# Mutating a nanobody against a transcriptional antiterminator

The target is a transcriptional antiterminator from Pseudomonadota: MSASTEYIPVSCEFHDRLEDLATLRKQASISFVDDGGAQQQRSAVIKDVFAREGADYLTLSSGETVRLDRLVEVDGYKLADFPPDCAI

The starting nanobody, numbered sequentially along its chain: QVQLVESGGGLVQAGGSLRLSCAASGFTFPIYAMAWYRQAPGKEREWVAAILVRYGLTRYADSVKGRFTISRDNAKNTVYLQMNSLKPEDTAVYYCNVKTRVSLIVYENYWGQGTQVTVSA

Computed backbone of the complex, before any changes:
């Protein structure tokens, strides 16, 4: 049987970069890993960044919803360059 | 209590100018960004311009770039939208938006009640 993937919170700094892009409605390059494990690439505007059921998500102008820990790179900011450090 | 007070709307002929103001008060958390949106009858709300408070960075929708200027009062939580070379398609209710950072990763958005801008041909 399949098992769910636990959400790993992203750093506050990475989150802030997403909020900047969403606030400025900037067309951004966005790469992420989809539910099937394939890397995807979009050029889109981040419409919103929000929390739902213990995880954080963003929505794209193309209508997609992406869990933040599945992002690879957004507008030159790589998730891997921002170690998780929002926790106390 | 949080208050957003918008003003400066009205009726103006095409080619004219208006200056919208939005005074923000009652916030207990730092303001992160301020923005203007607009909604014409029968259409979805449209982003117009935004300013990031910390760095003063601004961006504009392509439809208004070069005609509209967003700015804010250095000493106050007031954002302005200077609208020049107005066109009939700019007719809409204009809404002020304020985003606050209420914790390390939590942001909240507050909206004004809107001010009507009508541009006659």
């Amino acid at each position: 049987m399949s098992a769910s993937t636990e959400y790993i919170p992203v750093s506050c700094e990475f989150h802030d970069r997403l909020e900047d892009l969403a606030t400025l409605r900037k067309q951004a390059s966005i790469s992420f890993v989809d539910d099937g494990g394939a890397q995807q690439q979009r050029s889109a505007v981040i419409k919103d960044v929000f929390a739902r059921e213990g995880a954080d998500y963003l929505t794209l102008s193309s209508g997609e919803t992406v869990r933040l820990d599945r992002l690879v790179e957004v507008d030159g900011y790589k998730l891997a360059d921002f170690p998780p450090d929002c926790a106390i | 209590q949080v208050q957003l007070v918008e003003s400066g709307g009205g009726l103006v002929q095409a080619g004219g100018s208006l200056r919208l103001s939005c005074a923000a008060s009652g916030f207990t958390f730092p303001i992160y960004a301020m923005a203007w949106y607009r909604q014409a009858p029968g259409k979805e709300r449209e982003w117009v311009a935004a300013i990031l408070v910390r760095y003063g960075l601004t961006r504009y929708a392509d439809s208004v770039k070069g005609r509209f200027t967003i700015s804010r009062d250095n000493a106050k939580n007031t954002v302005y939208l200077q609208m020049n070379s107005l066109k009939p398609e700019d007719t809409a209710v204009y809404y002020c938006n304020v985003k606050t950072r209420v914790s390390l990763i939590v942001y909240e958005n507050y909206w004004g009640q809107g001010t009507q801008v009508t541009v006659s041909a």

All structures and binding outcomes here are predicted by computation, not measured.

## 1. Leu52 and Tyr107

The first variant changes the nanobody's Leu52 to Trp and Tyr107 to Leu. Leu52, in CDR2, rests against target Asp20, Thr23 and Leu24; Tyr107, in CDR3, hydrogen-bonds to target Asp16 and lies against Glu19.

Predicted binding is much weaker, with no reliable pose. Tryptophan may be too bulky, and leucine cannot replace tyrosine's hydrogen bond. The starting design remains the parent sequence.

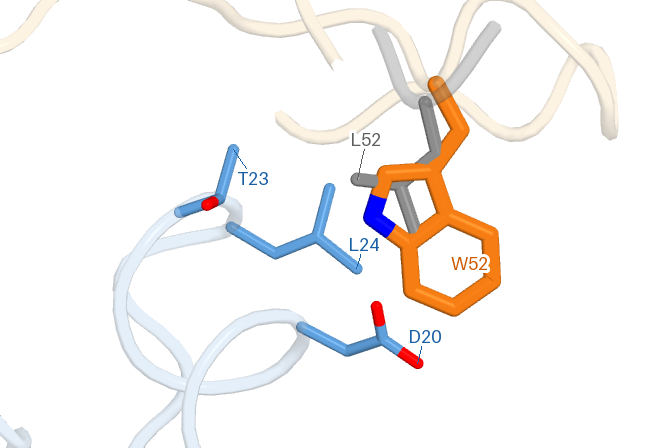
Leu52 to Trp, overlaid on the parent's pose near target Asp20, Thr23 and Leu24, with the old side chain gray, the new orange and the target blue. In every panel, a dashed line is a polar contact in that particular model; the description keeps to bonds found in a majority of the models.

## 2. Lys99, Ile105 and Val106

In CDR3, Lys99, Ile105 and Val106 all go to Arg. Lys99 forms a salt bridge with target Glu19 and a hydrogen bond with Thr23, Ile105 leans on target His15, and Val106 has no steady partner.

This variant is predicted to bind more tightly and becomes the parent sequence. Arg99 keeps the salt bridge and bonds to the target's Val49 backbone. Arg105 lies along target Pro9, Cys12 and Cys86, bonding to the Val10 backbone, while Arg106 meets target Ala51 and pairs with Asp56. Long cationic side chains plausibly suit this acidic surface, though their contributions cannot be separated.

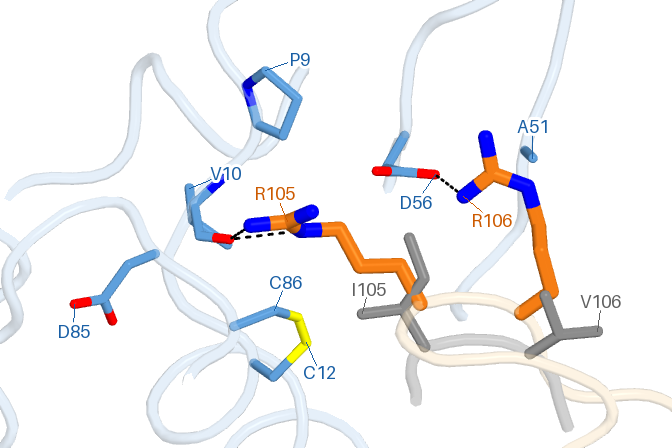
Ile105 to Arg and Val106 to Arg, with target Pro9, Val10, Cys12, Ala51, Asp56 and Cys86.

## 3. Ala33 and Arg59

Next come Ala33 to Gly in CDR1 and Arg59 to Trp in CDR2. Ala33 touches target Thr23; Arg59 hydrogen-bonds to the backbone of target Leu24 and Arg25 and packs against Leu24 and Lys26.

The modelled interaction gets weaker. Gly33 only grazes Thr23, and Trp59 retains the packing without the backbone bonds. The nanobody's Tyr32 also loses contacts, and small gains elsewhere apparently fail to compensate.

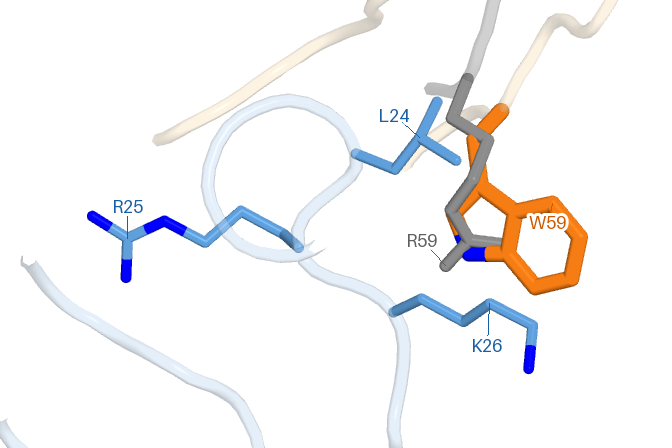
Arg59 to Trp, beside target Leu24, Arg25 and Lys26.

## 4. Leu52 and Arg105

This variant takes Leu52 to Phe and Arg105 to Phe. The leucine sits against the target's Asp20–Leu24 helical stretch, and the arginine against its Pro9, Val10, Cys12 and Cys86.

It is expected to be a far weaker binder, and no convincing complex emerges. Rigid rings may fit poorly at either site.

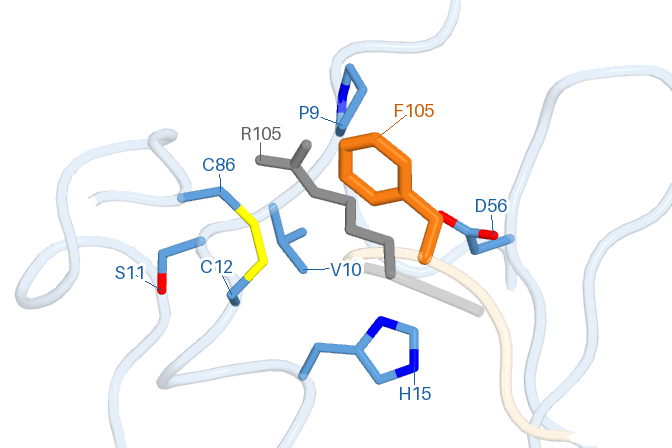
Arg105 to Phe, overlaid on the parent's pose near target Pro9, Val10, Cys12 and Cys86.

## 5. Arg99 and Arg105

Here the mutations are Arg99 to Lys and Arg105 to Gly. Arg99 engages target Glu19 and Val49, while Arg105 covers the patch around target Cys12.

The pair is predicted to diminish binding. Lys99 still pairs with Glu19, but Gly105 offers only a backbone bond to target His15, and the neighboring Arg106 leaves target Ala51. Lost packing along CDR3 is a likely cause.

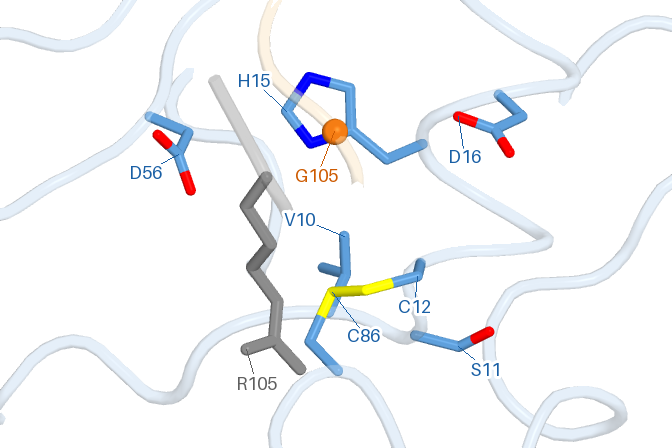
Arg105 to Gly, with target Val10, Cys12, His15 and Cys86.

## 6. Leu52 and Arg105

Leu52 to Ile accompanies Arg105 to Trp. The outgoing residues contact the target's Asp20, Thr23 and Leu24, and its Pro9, Val10, Cys12 and Cys86, respectively.

The variant is predicted to bind more weakly. Both replacements keep the same partners, so the contacts do not explain the result; altered shape or lost charge might.

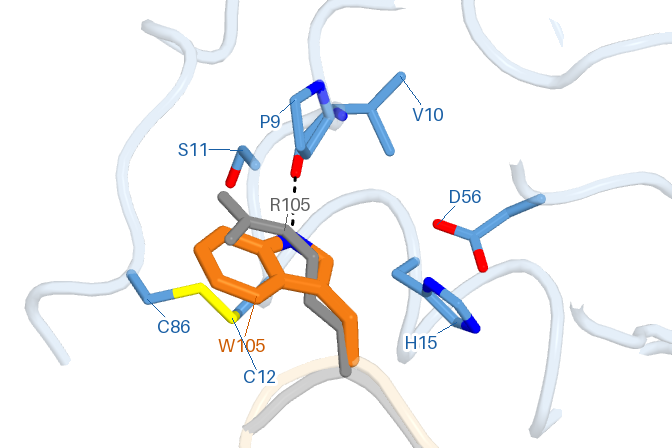
Arg105 to Trp, among target Pro9, Val10, Cys12 and Cys86.

## 7. Leu52 and Arg59

CDR2 receives Leu52 to Lys and Arg59 to Tyr. Both original residues touch target Leu24, and Arg59 also bonds to the backbone there and at Arg25.

Modelled binding falls sharply, leaving no trustworthy pose. Lysine may put a charge where compact packing is needed, and tyrosine may not reproduce arginine's backbone bonds.

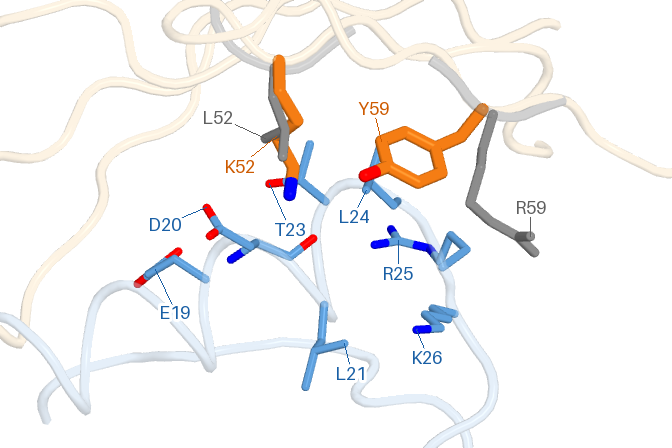
Leu52 to Lys and Arg59 to Tyr, overlaid on the parent's pose near target Asp20, Thr23, Leu24, Arg25 and Lys26.

## 8. Tyr32 and Tyr55

The mutations are Tyr32 to Asp in CDR1 and Tyr55 to Phe in CDR2. Tyr32 lies against target Glu19 and hydrogen-bonds to Asp20; Tyr55 makes no lasting contact.

Together they are predicted to boost binding, and both enter the parent sequence. Neither new residue steadily touches the target. Instead, Arg99 gives up its Glu19 salt bridge and Val49 bond, now pairing with target Asp20 and bonding to Thr23 and the Glu19 backbone. The nanobody's Trp47 gains a bond to the Thr23 backbone, and its Arg54 meets target Arg17. Removing the ring at 32 may let the interface settle differently.

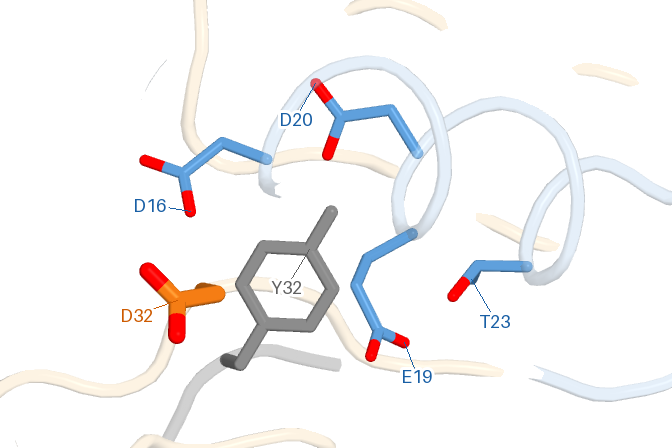
Tyr32 to Asp, near target Asp16, Glu19, Asp20 and Thr23.

## 9. Arg99, Arg105 and Tyr107

CDR3 now takes Arg99 to His, Arg105 to Trp and Tyr107 to His. Arg99 holds target Glu19, Asp20 and Thr23; Arg105 spans the target's Cys12 patch; Tyr107 contacts target Asp16 and Glu19.

The modelled interaction gets much weaker. His107 preserves tyrosine's partners, but His99 reaches only Glu19, and Trp105 loses Val10 and Cys12. Histidine, shorter and mostly neutral, is probably a poor substitute in the Asp20 salt bridge.

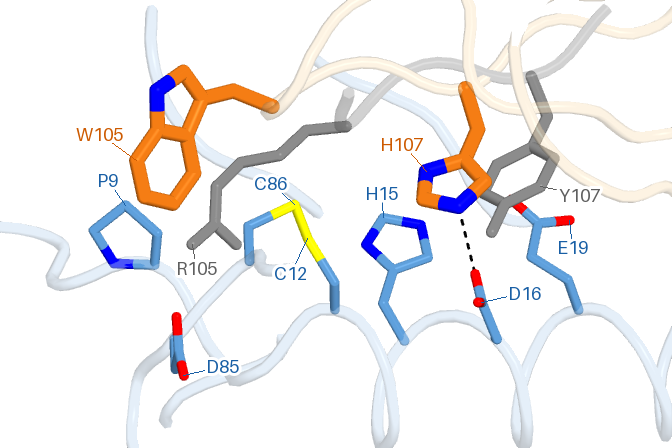
Arg105 to Trp and Tyr107 to His, with target Pro9, Cys12, His15, Asp16, Glu19 and Cys86.

## 10. Leu52 and Arg54

This variant combines Leu52 to Tyr with Arg54 to Lys. Leu52 nestles against target Asp20, Thr23 and Leu24, while Arg54 touches target Arg17 despite their like charges.

It is predicted to bind far more weakly, without a dependable pose. Every aromatic tried at 52 has accompanied this result, suggesting limited room, although each came with another mutation.

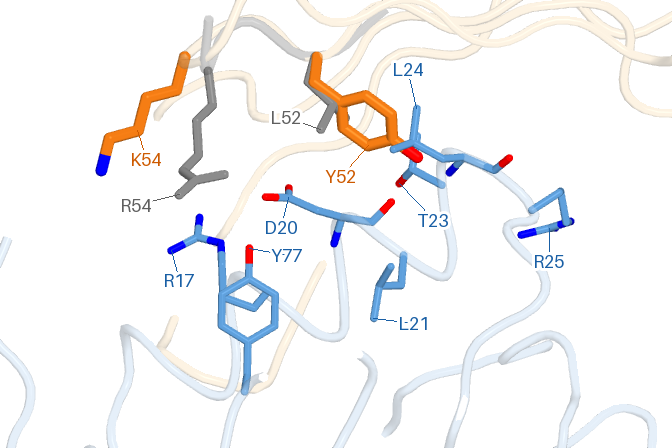
Leu52 to Tyr and Arg54 to Lys, overlaid on the parent's pose near target Arg17, Asp20, Thr23 and Leu24.

## 11. Arg99 and Arg105

Arg99 to Lys and Arg105 to Gly return, on the newer parent sequence. Arg99 now pairs with target Asp20, and Arg105 still covers target Pro9, Cys12 and Cys86.

The result is expected to be a weaker binder. Lys99 pairs with target Glu19 instead, and Gly105 scarcely reaches the surface. The nanobody's Leu104 picks up Cys12, seemingly too little to replace the arginine.

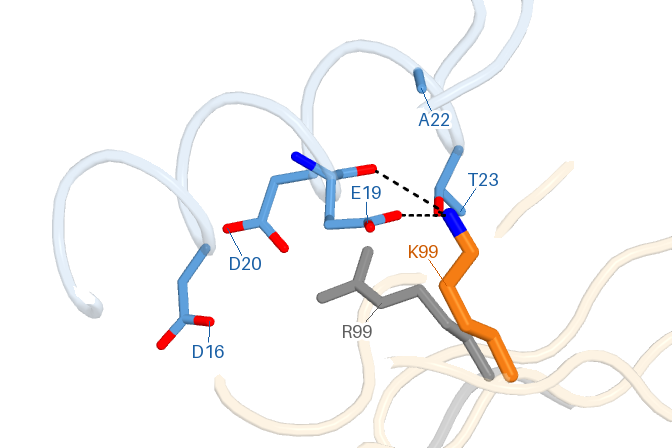
Arg99 to Lys, beside target Glu19, Asp20 and Thr23.

## 12. Leu52 and Arg99

Leu52 to Arg comes with Arg99 to Lys. Both original side chains contact target Asp20 and Thr23.

Predicted binding drops steeply, and the pose is unresolved. Since variants carrying Lys99 have docked before, Arg52 is the likelier cause: even beside an aspartate, this site seems to favor a compact hydrophobic residue.

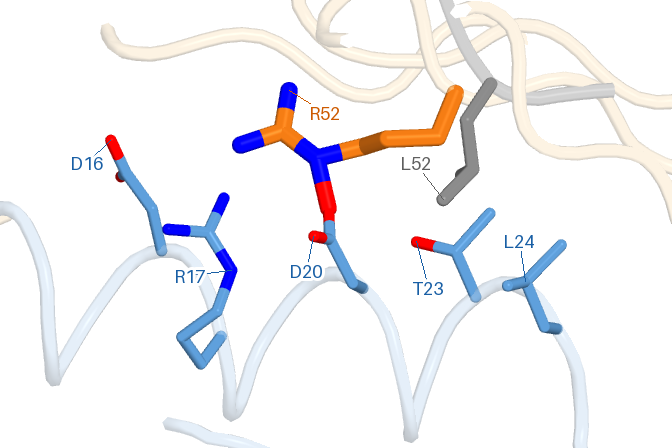
Leu52 to Arg, near target Asp20, Thr23 and Leu24.

## 13. Phe29 and Arg101

Phe29 to Asp in CDR1 is paired with Arg101 to His in CDR3. Both original residues touch target Ile88, and Arg101 forms a salt bridge with target Asp16.

The modelled interaction gets stronger, making this the parent sequence. Asp29 has no steady partner and His101 merely brushes Asp16. However, Leu104 gains target Cys12, and Arg105 gains packing and a backbone bond with target His15. The benefit may be indirect, through a better-seated CDR3.

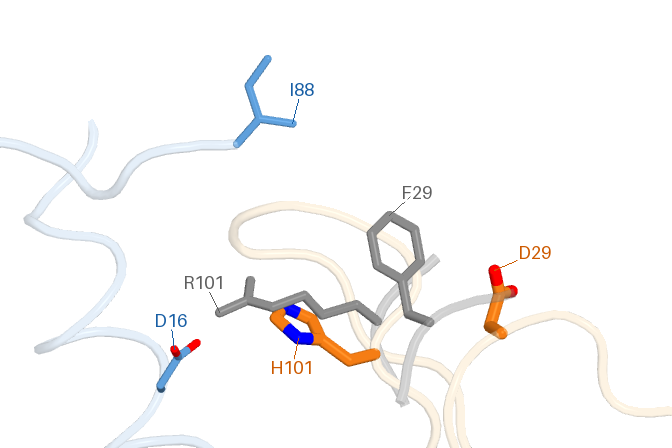
Arg101 to His and Phe29 to Asp, with target Asp16 and Ile88.

## 14. Arg54, Leu57 and Arg59

CDR2 takes Arg54 to Lys, Leu57 to Phe and Arg59 to Lys. Arg54 touches target Arg17, Leu57 skims target Leu24, and Arg59 bonds to the target's Leu24 and Arg25 backbone.

These mutations are predicted to diminish binding. Phe57 packs against Leu24, but Lys54 disengages, Lys59 loses the Arg25 bond, and the nanobody's Ala50 and Leu52 shed contacts. Arginine's broad guanidinium group may matter beyond its charge.

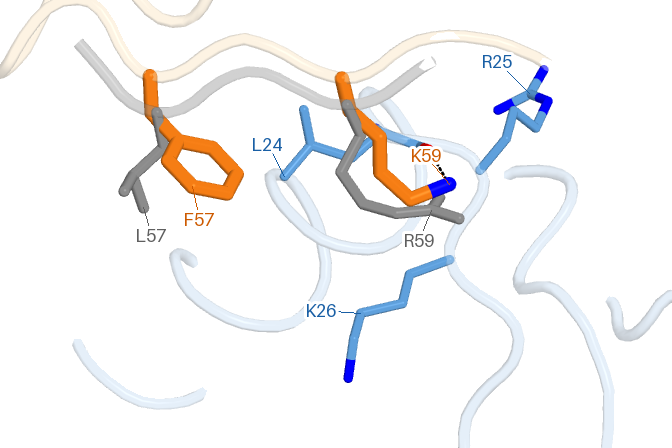
Arg59 to Lys and Leu57 to Phe, beside target Leu24, Arg25 and Lys26.

## 15. Arg99, Arg105 and Tyr107

The mutations are Arg99 to His, Arg105 to Thr and Tyr107 to Asn. The original residues together grip the target from Pro9 to Thr23, with Arg99 pairing with Asp20 and Arg105 now with Asp85.

This is expected to be a much weaker binder, with no credible docking. The shorter side chains probably sacrifice both reach and charge complementarity.

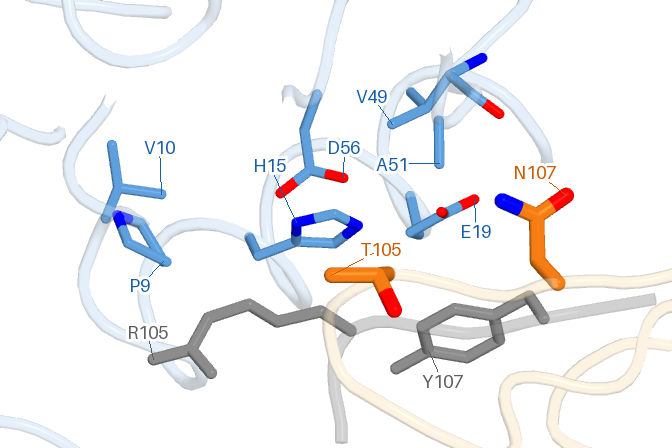
Arg105 to Thr and Tyr107 to Asn, overlaid on the parent's pose near target Pro9, Val10, His15 and Glu19.

## 16. Leu57 and Tyr107

Leu57 to Ile joins Tyr107 to His. Leu57 hardly reaches target Leu24; Tyr107 bonds to target Asp16 and rests on Glu19.

The variant is predicted to bind more weakly. Ile57 packs against Leu24, while His107 bonds to Glu19 instead of Asp16. Arg105 takes target Asp56 from Arg106 and loses Val10 and Cys12, suggesting that tyrosine helps position the loop.

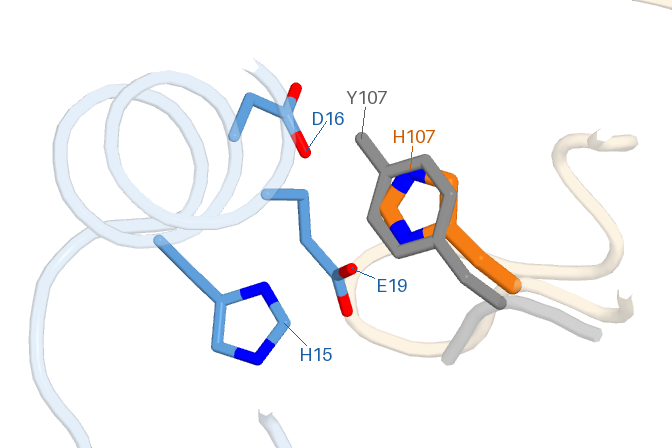
Tyr107 to His, with target His15, Asp16 and Glu19.

## What the target wants

Variant 13 is the best overall and is predicted to bind much more tightly than the start. It carries Asp29, Asp32, Phe55, Arg99, His101, Arg105 and Arg106: QVQLVESGGGLVQAGGSLRLSCAASGFTDPIDAMAWYRQAPGKEREWVAAILVRFGLTRYADSVKGRFTISRDNAKNTVYLQMNSLKPEDTAVYYCNVRTHVSLRRYENYWGQGTQVTVSA

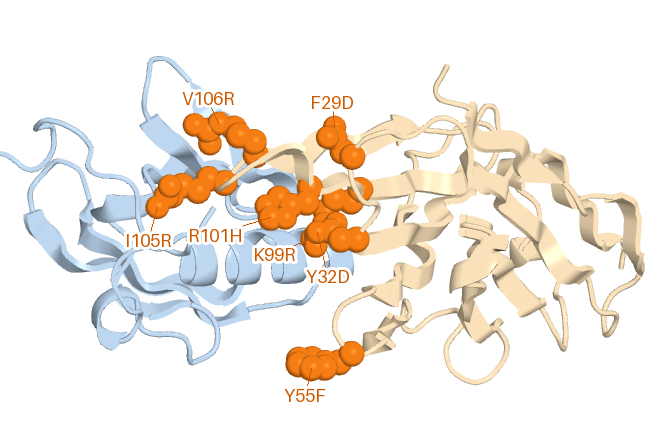
The final complex, target pale blue and nanobody pale orange, with mutated side chains as orange spheres.

The predictions favor a long, cationic CDR3 grip: Arg99 for target Asp20, Arg105 for the Pro9–His15 stretch and Asp85, and Arg106 for Asp56. Leu104 adds hydrophobic packing on target Cys12 and Ile88, and Tyr107 supplies a ring and hydrogen-bond donor for target Glu19 and Asp16.

Around target Thr23 to Lys26, they favor compact Ala50 and Leu52, Arg59 for backbone hydrogen bonds, and the framework's Tyr37 and Trp47 against target Arg25. Aromatics at nanobody positions 29 and 32 appear dispensable.

With the caveat that no mutation was tested alone, the predictions argue against aromatic or positively charged residues at 52, replacing the arginines at 59, 99 or 105, and shortening Tyr107.